# Side-chain swaps in a minibinder for the PTS nitrogen regulatory IIA component

The target is the bacterial PTS system nitrogen regulatory IIA component.

Target sequence: MIEQMLKPEYIINDVEIPSKTKEDAIKKISEICSEKQPLNEKELSKSFLKREKIDSTGFGNHIAIPHAKIKKLKSPMISIIRFKEEINWNSIDEKPVKVAIALVMPYSDEQNMHLKIISKFARNLVNEDFLNKLIKEKDSKKLYKYIIEKLGE

Starting binder: MKGFSKELIRNIAVGLVLDYMEENGEELSEVEEKVKELLEDFTEEEREEFRKEVEKGRERRKQ

In silico complex, binder last:
């Protein structure tokens, strides 16, 4: 499942957000995702922001998991965005975000699928090696293989 | 630092449960099963903290 949603080219390094705000980060994430597959960039950005307005997706330890549903989506998508400089995400632990794990889902009622994906990441995010590699591994192909190895189990 | 690791999992689980409850109009007792695997290593005290955080979040969203 994750192998079909995450690809090496969906791991983007050194993303610059001059304002260091989550709103601009989400706008950039939406732009990046629209370059990887056909989708409505403005609808995606609006959907990410709609979720952020309810509660922050900055769950702690420098990680955010923004997630969105959009209408016309060919396939569910995971993108891993590593920011060049930390982003103010109003995180629950009040720490800035270094990595966003962005989930783009279709409107179909598959809440169990995104729940399973977030759960797999969460169980690995408590491993210091996994968290450190998410933040520090600059080789996107190596990071991709590592993530698939850990979450594909 | 074992406690901070479970804090991250708790935060994620609270967010997921709150989202699901709001989307489906269900109560915590009906939805807690969906995050059962996330909480499998939690003590009963830690599970009660999770439930308290869900209730706090639900109250905030109602206002």
């Amino acid at each position: 499942m994750i192998e079909q949603m995450l690809k090496p080219e969906y791991i983007i390094n050194d993303v610059e957000i001059p304002s260091k705000t989550k709103e601009d980060a989400i706008k950039k994430i939406s732009e990046i995702c629209s370059e990887k597959q056909p989708l409505n960039e403005k609808e995606l950005s609006k959907s990410f922001l709609k979720r952020e307005k309810i509660d922050s997706t900055g769950f702690g330890n420098h990680i955010a998991i923004p997630h969105a549903k959009i209408k016309k989506l060919k396939s569910p998508m995971i993108s891993i965005i590593r920011f060049k400089e930390e982003i103010n995400w109003n995180s629950i632990d009040e720490k800035p975000v270094k990595v966003a794990i962005a989930l783009v889902m279709p409107y179909s009622d598959e809440q169990n699928m995104h729940l399973k994906i977030i759960s797999k990441f969460a169980r690995n995010l408590v491993n210091e090696d996994f968290l450190n590699k998410l933040i520090k591994e600059k080789d996107s192909k190596k990071l991709y293989k590592y993530i698939i190895e850990k979450l594909g189990e | 630092m074992k406690g901070f690791s479970k804090e991250l999992i708790r935060n994620i689980a609270v967010g997921l449960v709150l989202d699901y409850m709001e989307e489906n109009g269900e109560e915590l007792s009906e939805v807690e099963e969906k995050v059962k695997e996330l909480l499998e290593d939690f003590t009963e005290e830690e599970r009660e903290e999770f439930r308290k955080e869900v209730e706090k979040g639900r109250e905030r969203r109602k206002q």

Every structure and binding outcome here is a computer prediction, not a measurement.

## F4R, G15W and K34H

Would ordering this variant give me a better binder?

Result: No, a predicted equivalent. Trp15 reaches the target's Arg51, Phe59, His67 and nearby residues, where glycine offered almost nothing. But Arg4 gives up the target's Asn61, His34 leaves its Leu115, and the binder repositions. Gains and losses may cancel.

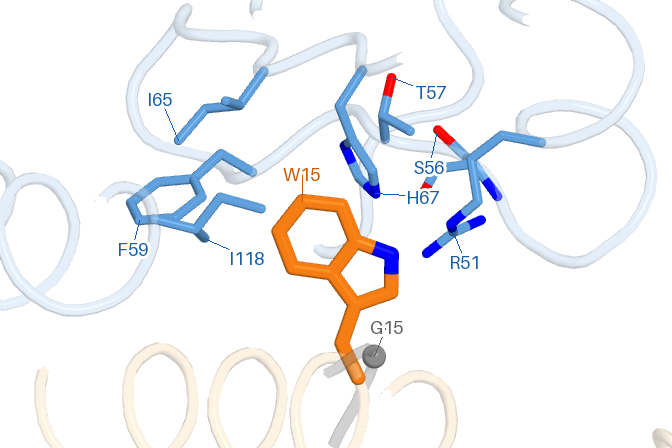
G15W near the target's Arg51, Phe59 and His67, with the old side chain gray, the new one orange and target residues blue. Here and below, any dashes link polar atoms that lie close in one sampled model; some don't hold up in repeat predictions, and the text doesn't count them.

## E22K

Does E22K raise, lower or preserve binding?

Result: It preserves predicted binding. Glu22 only grazes the target's Ile54, while Lys22 rests against it. Neither has a charged partner, which may be why reversing the charge matters little.

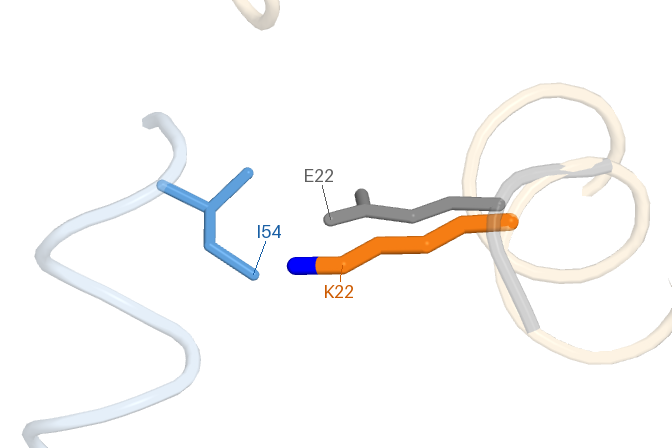
E22K beside the target's Ile54.

## Y20N

What is the net effect of Y20N?

Result: No net effect is predicted. Tyr20 merely brushes the target's Gln111, and Asn20 is similarly loose against Gln111 and Leu115. The ring seems to contribute little.

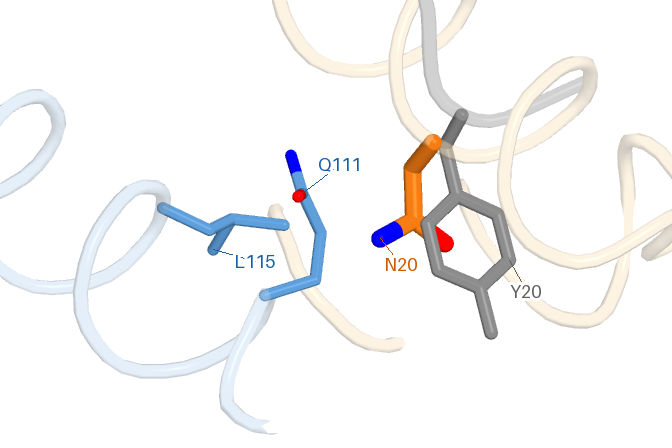
Y20N with the target's Gln111 and Leu115.

## L8F, N11G and L16R

Is this variant an upgrade or a downgrade?

Result: A large predicted downgrade, with no reliable placement on the target. Leu8 had covered the target's Phe59–Asn61 loop, Asn11 had hydrogen bonded to that loop's backbone, and Leu16 had met its Leu115 and Ile118. Added bulk, a lost bond or a charge against hydrophobic residues could each be responsible.

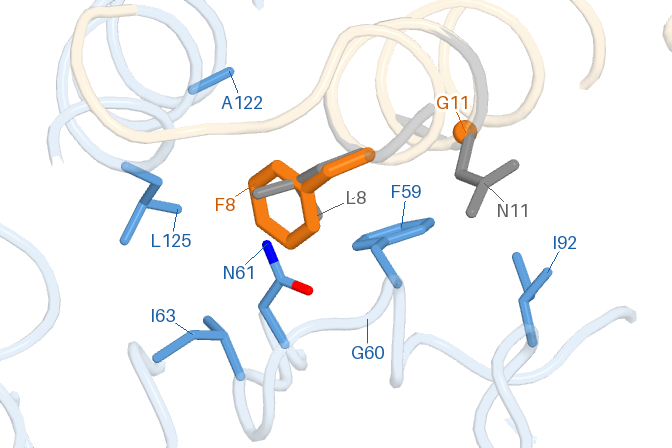
L8F and N11G laid onto the earlier design's pose, near the target's Phe59, Gly60, Asn61 and Ile92.

## F4L

Would F4L strengthen the binder's grip?

Result: No, modelled binding stays roughly where it was. Phe4, in the loop before helix 1, touches only the target's Asn61, and Leu4 finds no lasting partner. In this arrangement, that contact appears dispensable.

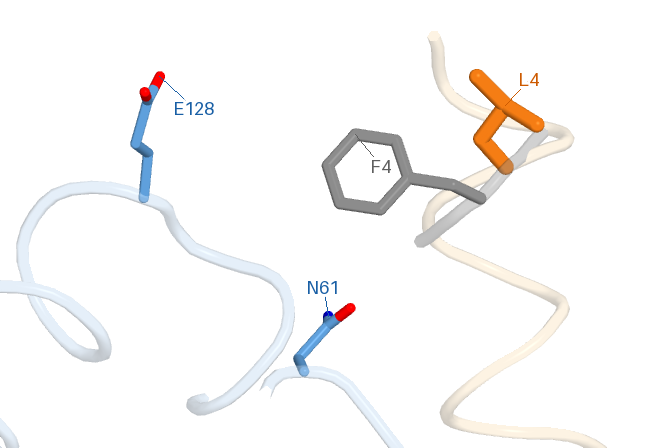
F4L near the target's Asn61 and Glu128.

## K34L

Would ordering K34L get me a better binder?

Result: No, an equivalent one is expected. On helix 2, leucine lies against the target's Leu115 just as lysine did, and the binder's Tyr20 joins in. The positive charge seems unnecessary here.

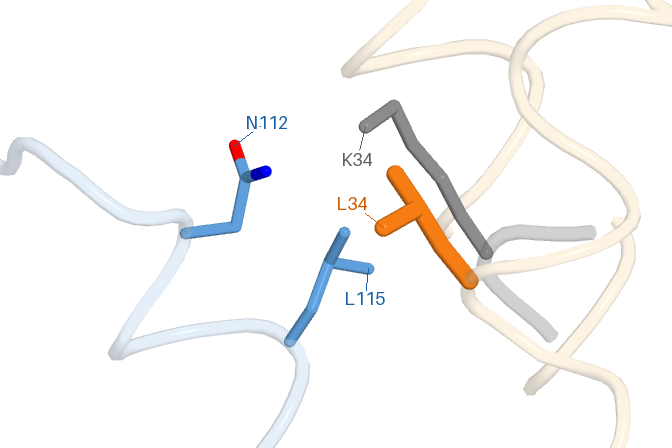
K34L with the target's Asn112 and Leu115.

## K34R

Does K34R raise, lower or preserve binding?

Result: Predicted binding is preserved. Arginine keeps the contact with the target's Leu115 and adds a hydrogen bond to its Asn112. Exposed hydrogen bonds compete with water, which may explain the lack of benefit.

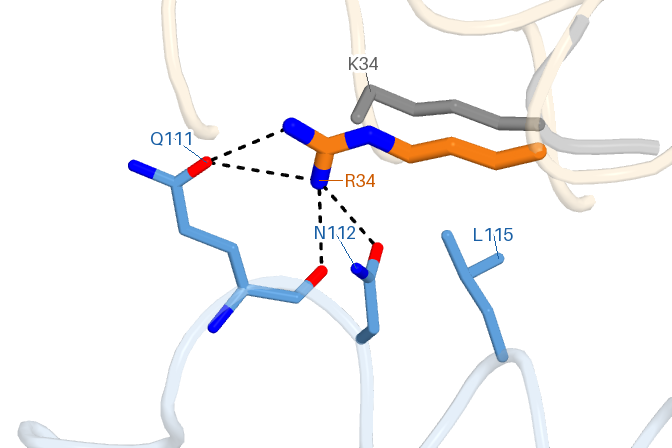
K34R beside the target's Gln111, Asn112 and Leu115.

## I9M, E37N and L38I

What is the net effect of these swaps?

Result: None, by prediction. Met9 keeps the target's Val126 and reaches its Arg123, while Ile38 meets its Ser119 and Ala122 as leucine did. Asn37 loses a salt bridge to Arg123, but the binder's Glu40 forms one, plausibly compensating.

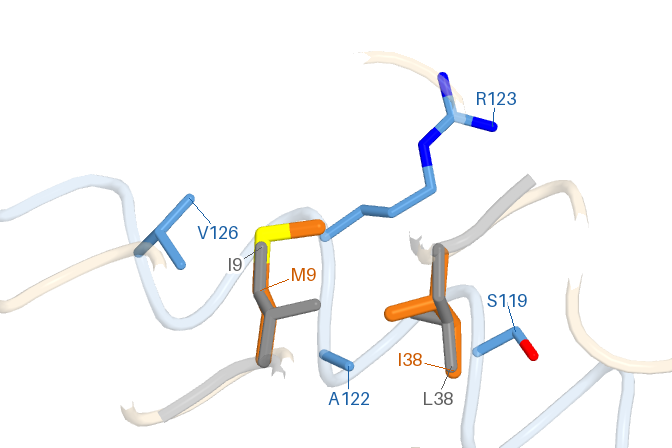
L38I and I9M against the target's Ser119, Ala122, Arg123 and Val126.

## R60H

Is R60H an upgrade or a downgrade?

Result: Neither; a predicted sideways move. Histidine drops the salt bridge from helix 3 to the target's Asp55. The binder's Arg61 also pairs with Asp55, so Arg60 may be redundant.

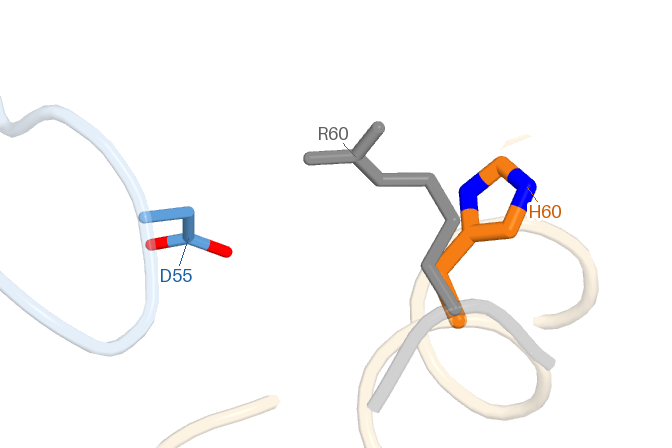
R60H near the target's Asp55.

## L8W, E23L and L38H

Would this variant strengthen the grip?

Result: No, it weakens the predicted grip, and the binder's placement becomes uncertain. Tryptophan may crowd the target's Phe59–Asn61 loop, where Leu8 sat. Leu23 cannot keep the salt bridge to the target's Lys69, and His38 puts a polar ring where leucine met its Ala122. Their separate effects are unknown.

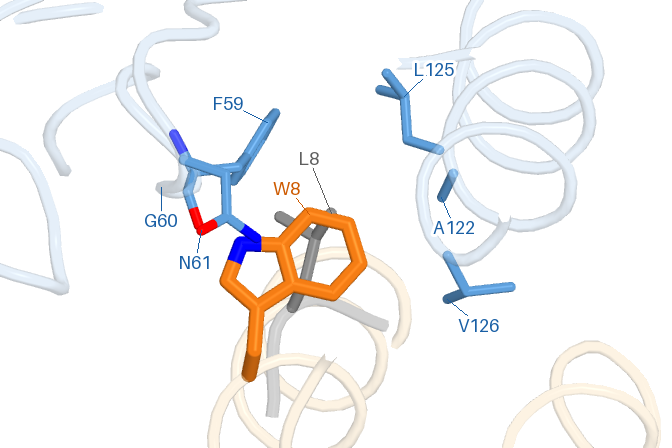
L8W by the target's Phe59, Gly60, Asn61 and Leu125.

## I12R, D19Y and R61Y

Would ordering this variant give me a better binder?

Result: No, a far worse one is predicted, with no dependable bound structure. Arg12 brings charge to where isoleucine met the target's hydrophobic Phe59 and Ala122. The tyrosines remove salt bridges from Asp19 to the target's Arg51 and from Arg61 to its Asp55. Any of these could hurt.

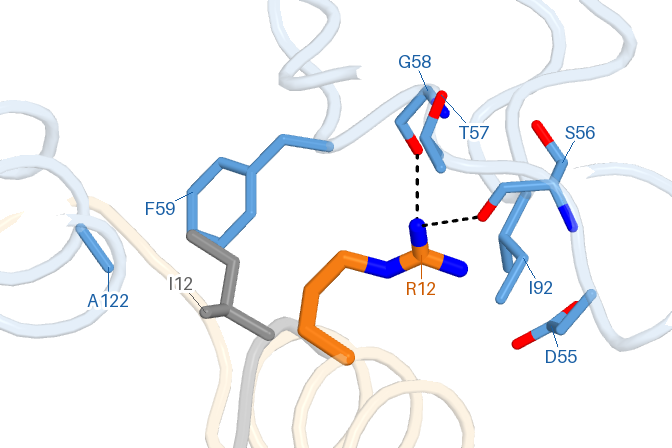
I12R among the target's Asp55, Phe59, Ile92 and Ala122.

## E23N

Does E23N raise, lower or preserve binding?

Result: It raises predicted binding, making this the best design so far. Asn23 abandons the salt bridge to the target's Lys69 and only skims its Lys50. Along helix 1, Gly15's backbone now hydrogen bonds to the target's Arg51, Leu18 meets its Asp55, and Asp19 meets its Ile54.

The binder's Asp19 and Glu37 also lose their salt bridges, so the contacts give no simple explanation. Perhaps releasing Lys69 lets the helix settle better.

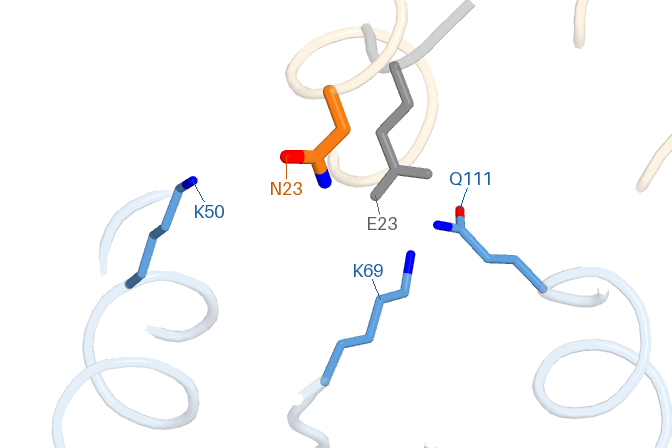
E23N with the target's Lys50, Lys69 and Gln111.

## L8N, Y20E and V31A

What is the net effect of adding these swaps to E23N?

Result: A large net gain in predicted binding, and a new best design so far. Asn8 trades leucine's hydrophobic contacts for a hydrogen bond to the backbone of the target's Phe59, while the binder's Asn11 loses its own bond there. Glu20 rests on the target's Leu115, where tyrosine had no stable partner. Position 31 stays off the interface.

The binder also moves and its N-terminus docks: Met1 engages the target's Asn132 and Ile135, and Lys2's backbone bonds to its Asn61. This extra anchor may explain the gain, though no single swap can be credited.

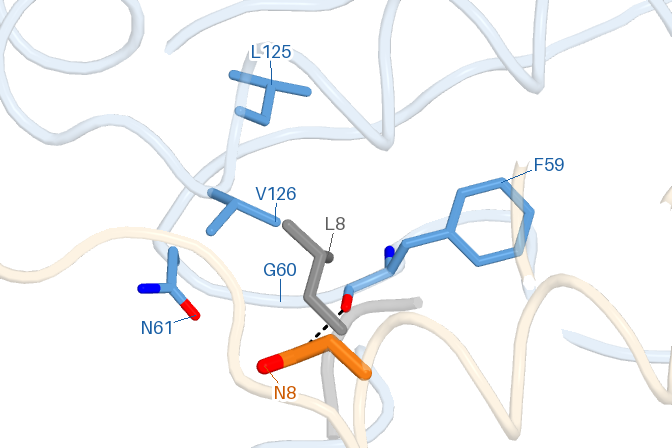
L8N near the target's Phe59, Gly60, Asn61 and Leu125.

## G3S, F4L and N8L

Is this variant an upgrade or a downgrade?

Result: A predicted downgrade. Gly3 had bonded through its backbone to the target's Asn61, and Phe4 had nestled among its Ile63, Ala122, Leu125 and Val126. Neither replacement holds on. Leu8 regains its old contacts, the binder slides, and Met1 lets go of the target's Asn132 and Ile135.

Losing the anchor is the likely cause. F4L was harmless before the N-terminus docked, but that need not hold in this arrangement.

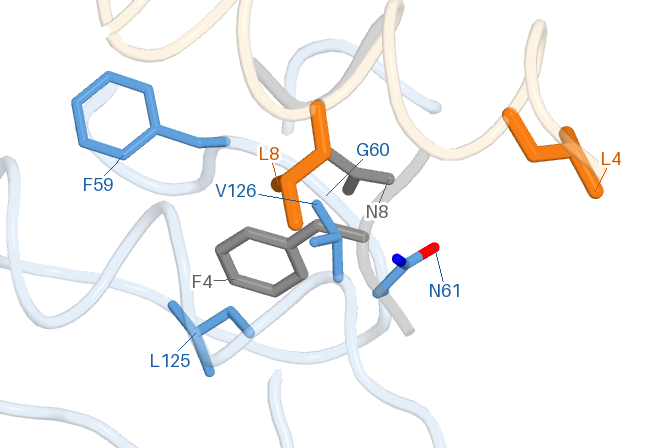
F4L and N8L, with the old binder laid onto the new pose, near the target's Phe59, Asn61, Leu125 and Val126.

## D41Y

Would D41Y strengthen the grip?

Result: No, computed binding hardly moves. Tyrosine replaces a salt bridge to the target's Arg123 with ring contact, and the binder's Glu37 backbone bonds to the same arginine. It looks like an even trade, and Asp41 stays.

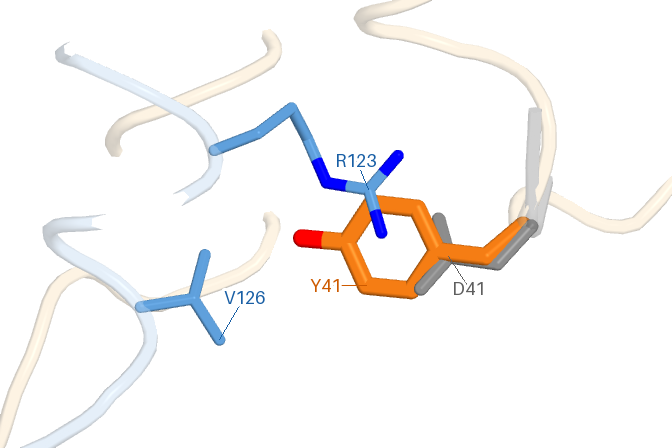
D41Y beside the target's Arg123 and Val126.

## G15S

Would ordering G15S get me a better binder?

Result: Yes, a better one is predicted, and it becomes the best design so far. Gly15 has no persistent contact at this stage, whereas Ser15 hydrogen bonds to the target's Arg51. The binder's Met1 also picks up the target's Lys98. A small hydroxyl seems to reach the arginine without disturbing the fit, and replacing glycine may steady helix 1.

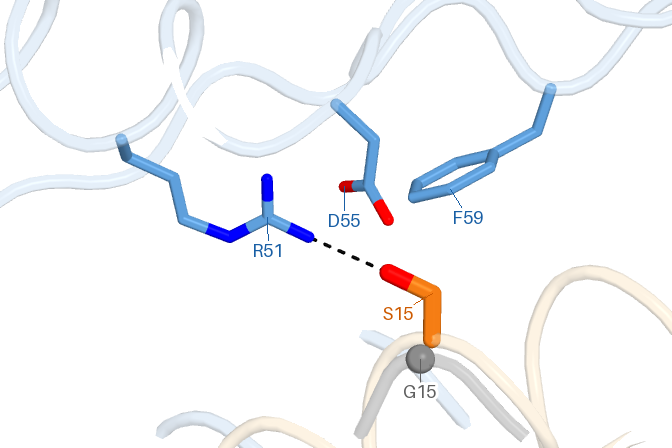
G15S with the target's Arg51, Asp55 and Phe59.

## K34Q

Does K34Q raise, lower or preserve binding?

Result: It lowers predicted binding. Lys34 lies against the target's Asn112 and Leu115; glutamine keeps Leu115 and hydrogen bonds to Asn112. These contacts do not explain the loss, especially as leucine and arginine were tolerated in the starting design.

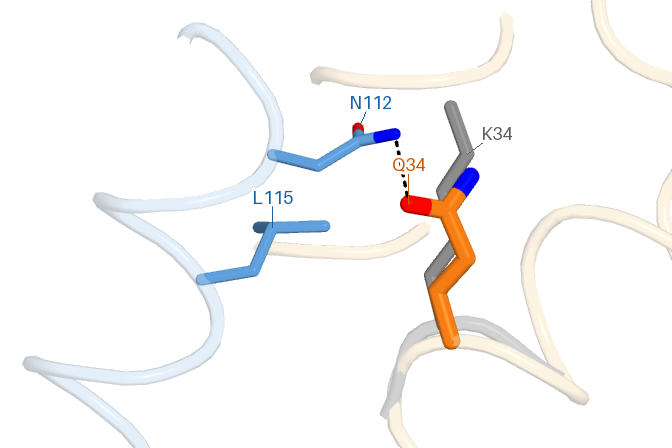
K34Q next to the target's Asn112 and Leu115.

## I12A

What is the net effect of I12A?

Result: A net loss in predicted binding. Alanine still touches the target's Phe59, but with much less hydrophobic surface to offer. The binder's Phe4 gains contact with Phe59, while Asn8 loses a hydrogen bond to the target's Asn61. Isoleucine's bulk probably helps seat helix 1.

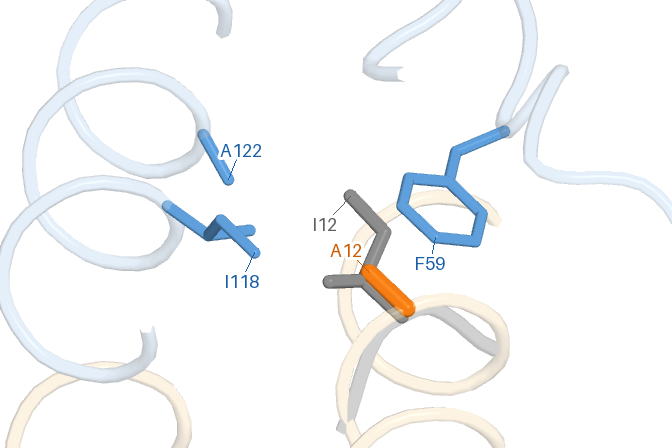
I12A among the target's Phe59, Ile118 and Ala122.

## L16I, E20A and L38A

Is this variant an upgrade or a downgrade?

Result: A large predicted downgrade. Ile16 keeps the target's Leu115 and Ile118 and adds its Ser119. Ala20, however, scarcely reaches Leu115, and Ala38 gives up leucine's close fit against the target's Ser119 and Arg123. The binder's Asn8 again loses its bond to the target's Asn61. Thinner coverage of this target helix is a plausible cause, though the swaps cannot be separated.

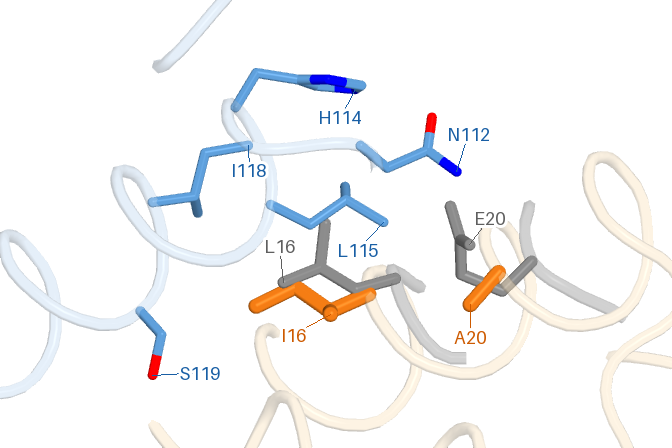
L16I and E20A along the target's Leu115, Ile118 and Ser119.

## The resulting design

The overall best carries L8N, G15S, Y20E, E23N and V31A. It is predicted to bind far better than the start, with a confidently modelled interface.

Final binder: MKGFSKENIRNIAVSLVLDEMENNGEELSEAEEKVKELLEDFTEEEREEFRKEVEKGRERRKQ

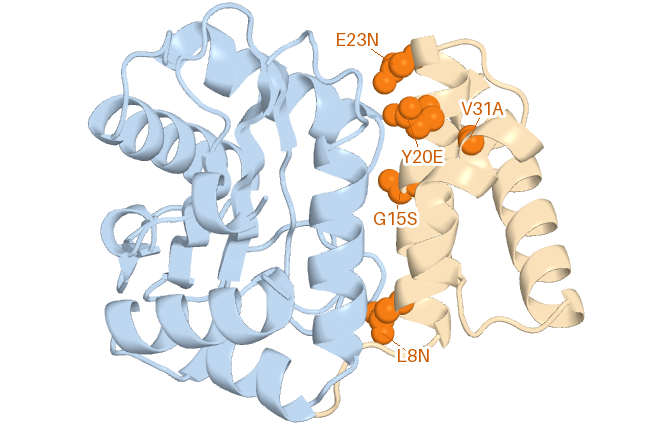
The whole final complex, with the target pale blue, the binder pale orange and side chains that differ from the start as orange spheres.

## What this target wants from a binder

The predictions favor a docked N-terminus. Met1 lies against the target's His62, Lys98 and Ile135, the backbones of Lys2 and Gly3 bond to its Asn61, and the Phe4 ring sits among its Ile63, Ala122, Leu125 and Val126.

Along helix 1, they favor compact polar side chains where hydrogen bonds are available: Asn8 for the target's Phe59 backbone and Asn61, and Ser15 for its Arg51, which also pairs with the binder's Asp19. Neutral asparagine is preferred to glutamate at position 23.

Medium-sized hydrophobic residues supply much of the rest: Ile9 on the target's Val126, Ile12 on its Phe59, Leu16 on its Leu115 and Ile118, and Leu38 on its Ser119 and Arg123. The binder's Glu20 and Lys34 add cover over Leu115. Salt bridges from binder positions 37, 41 and 60 appear individually expendable.

The predictions argue against alanine at binder position 12 and glutamine at 34. On weaker evidence from grouped swaps, they also discourage aromatic rings at 8, arginine at 12 or 16, trimming 20 and 38 to alanine, and disturbing Gly3 and Phe4 once the N-terminus has docked.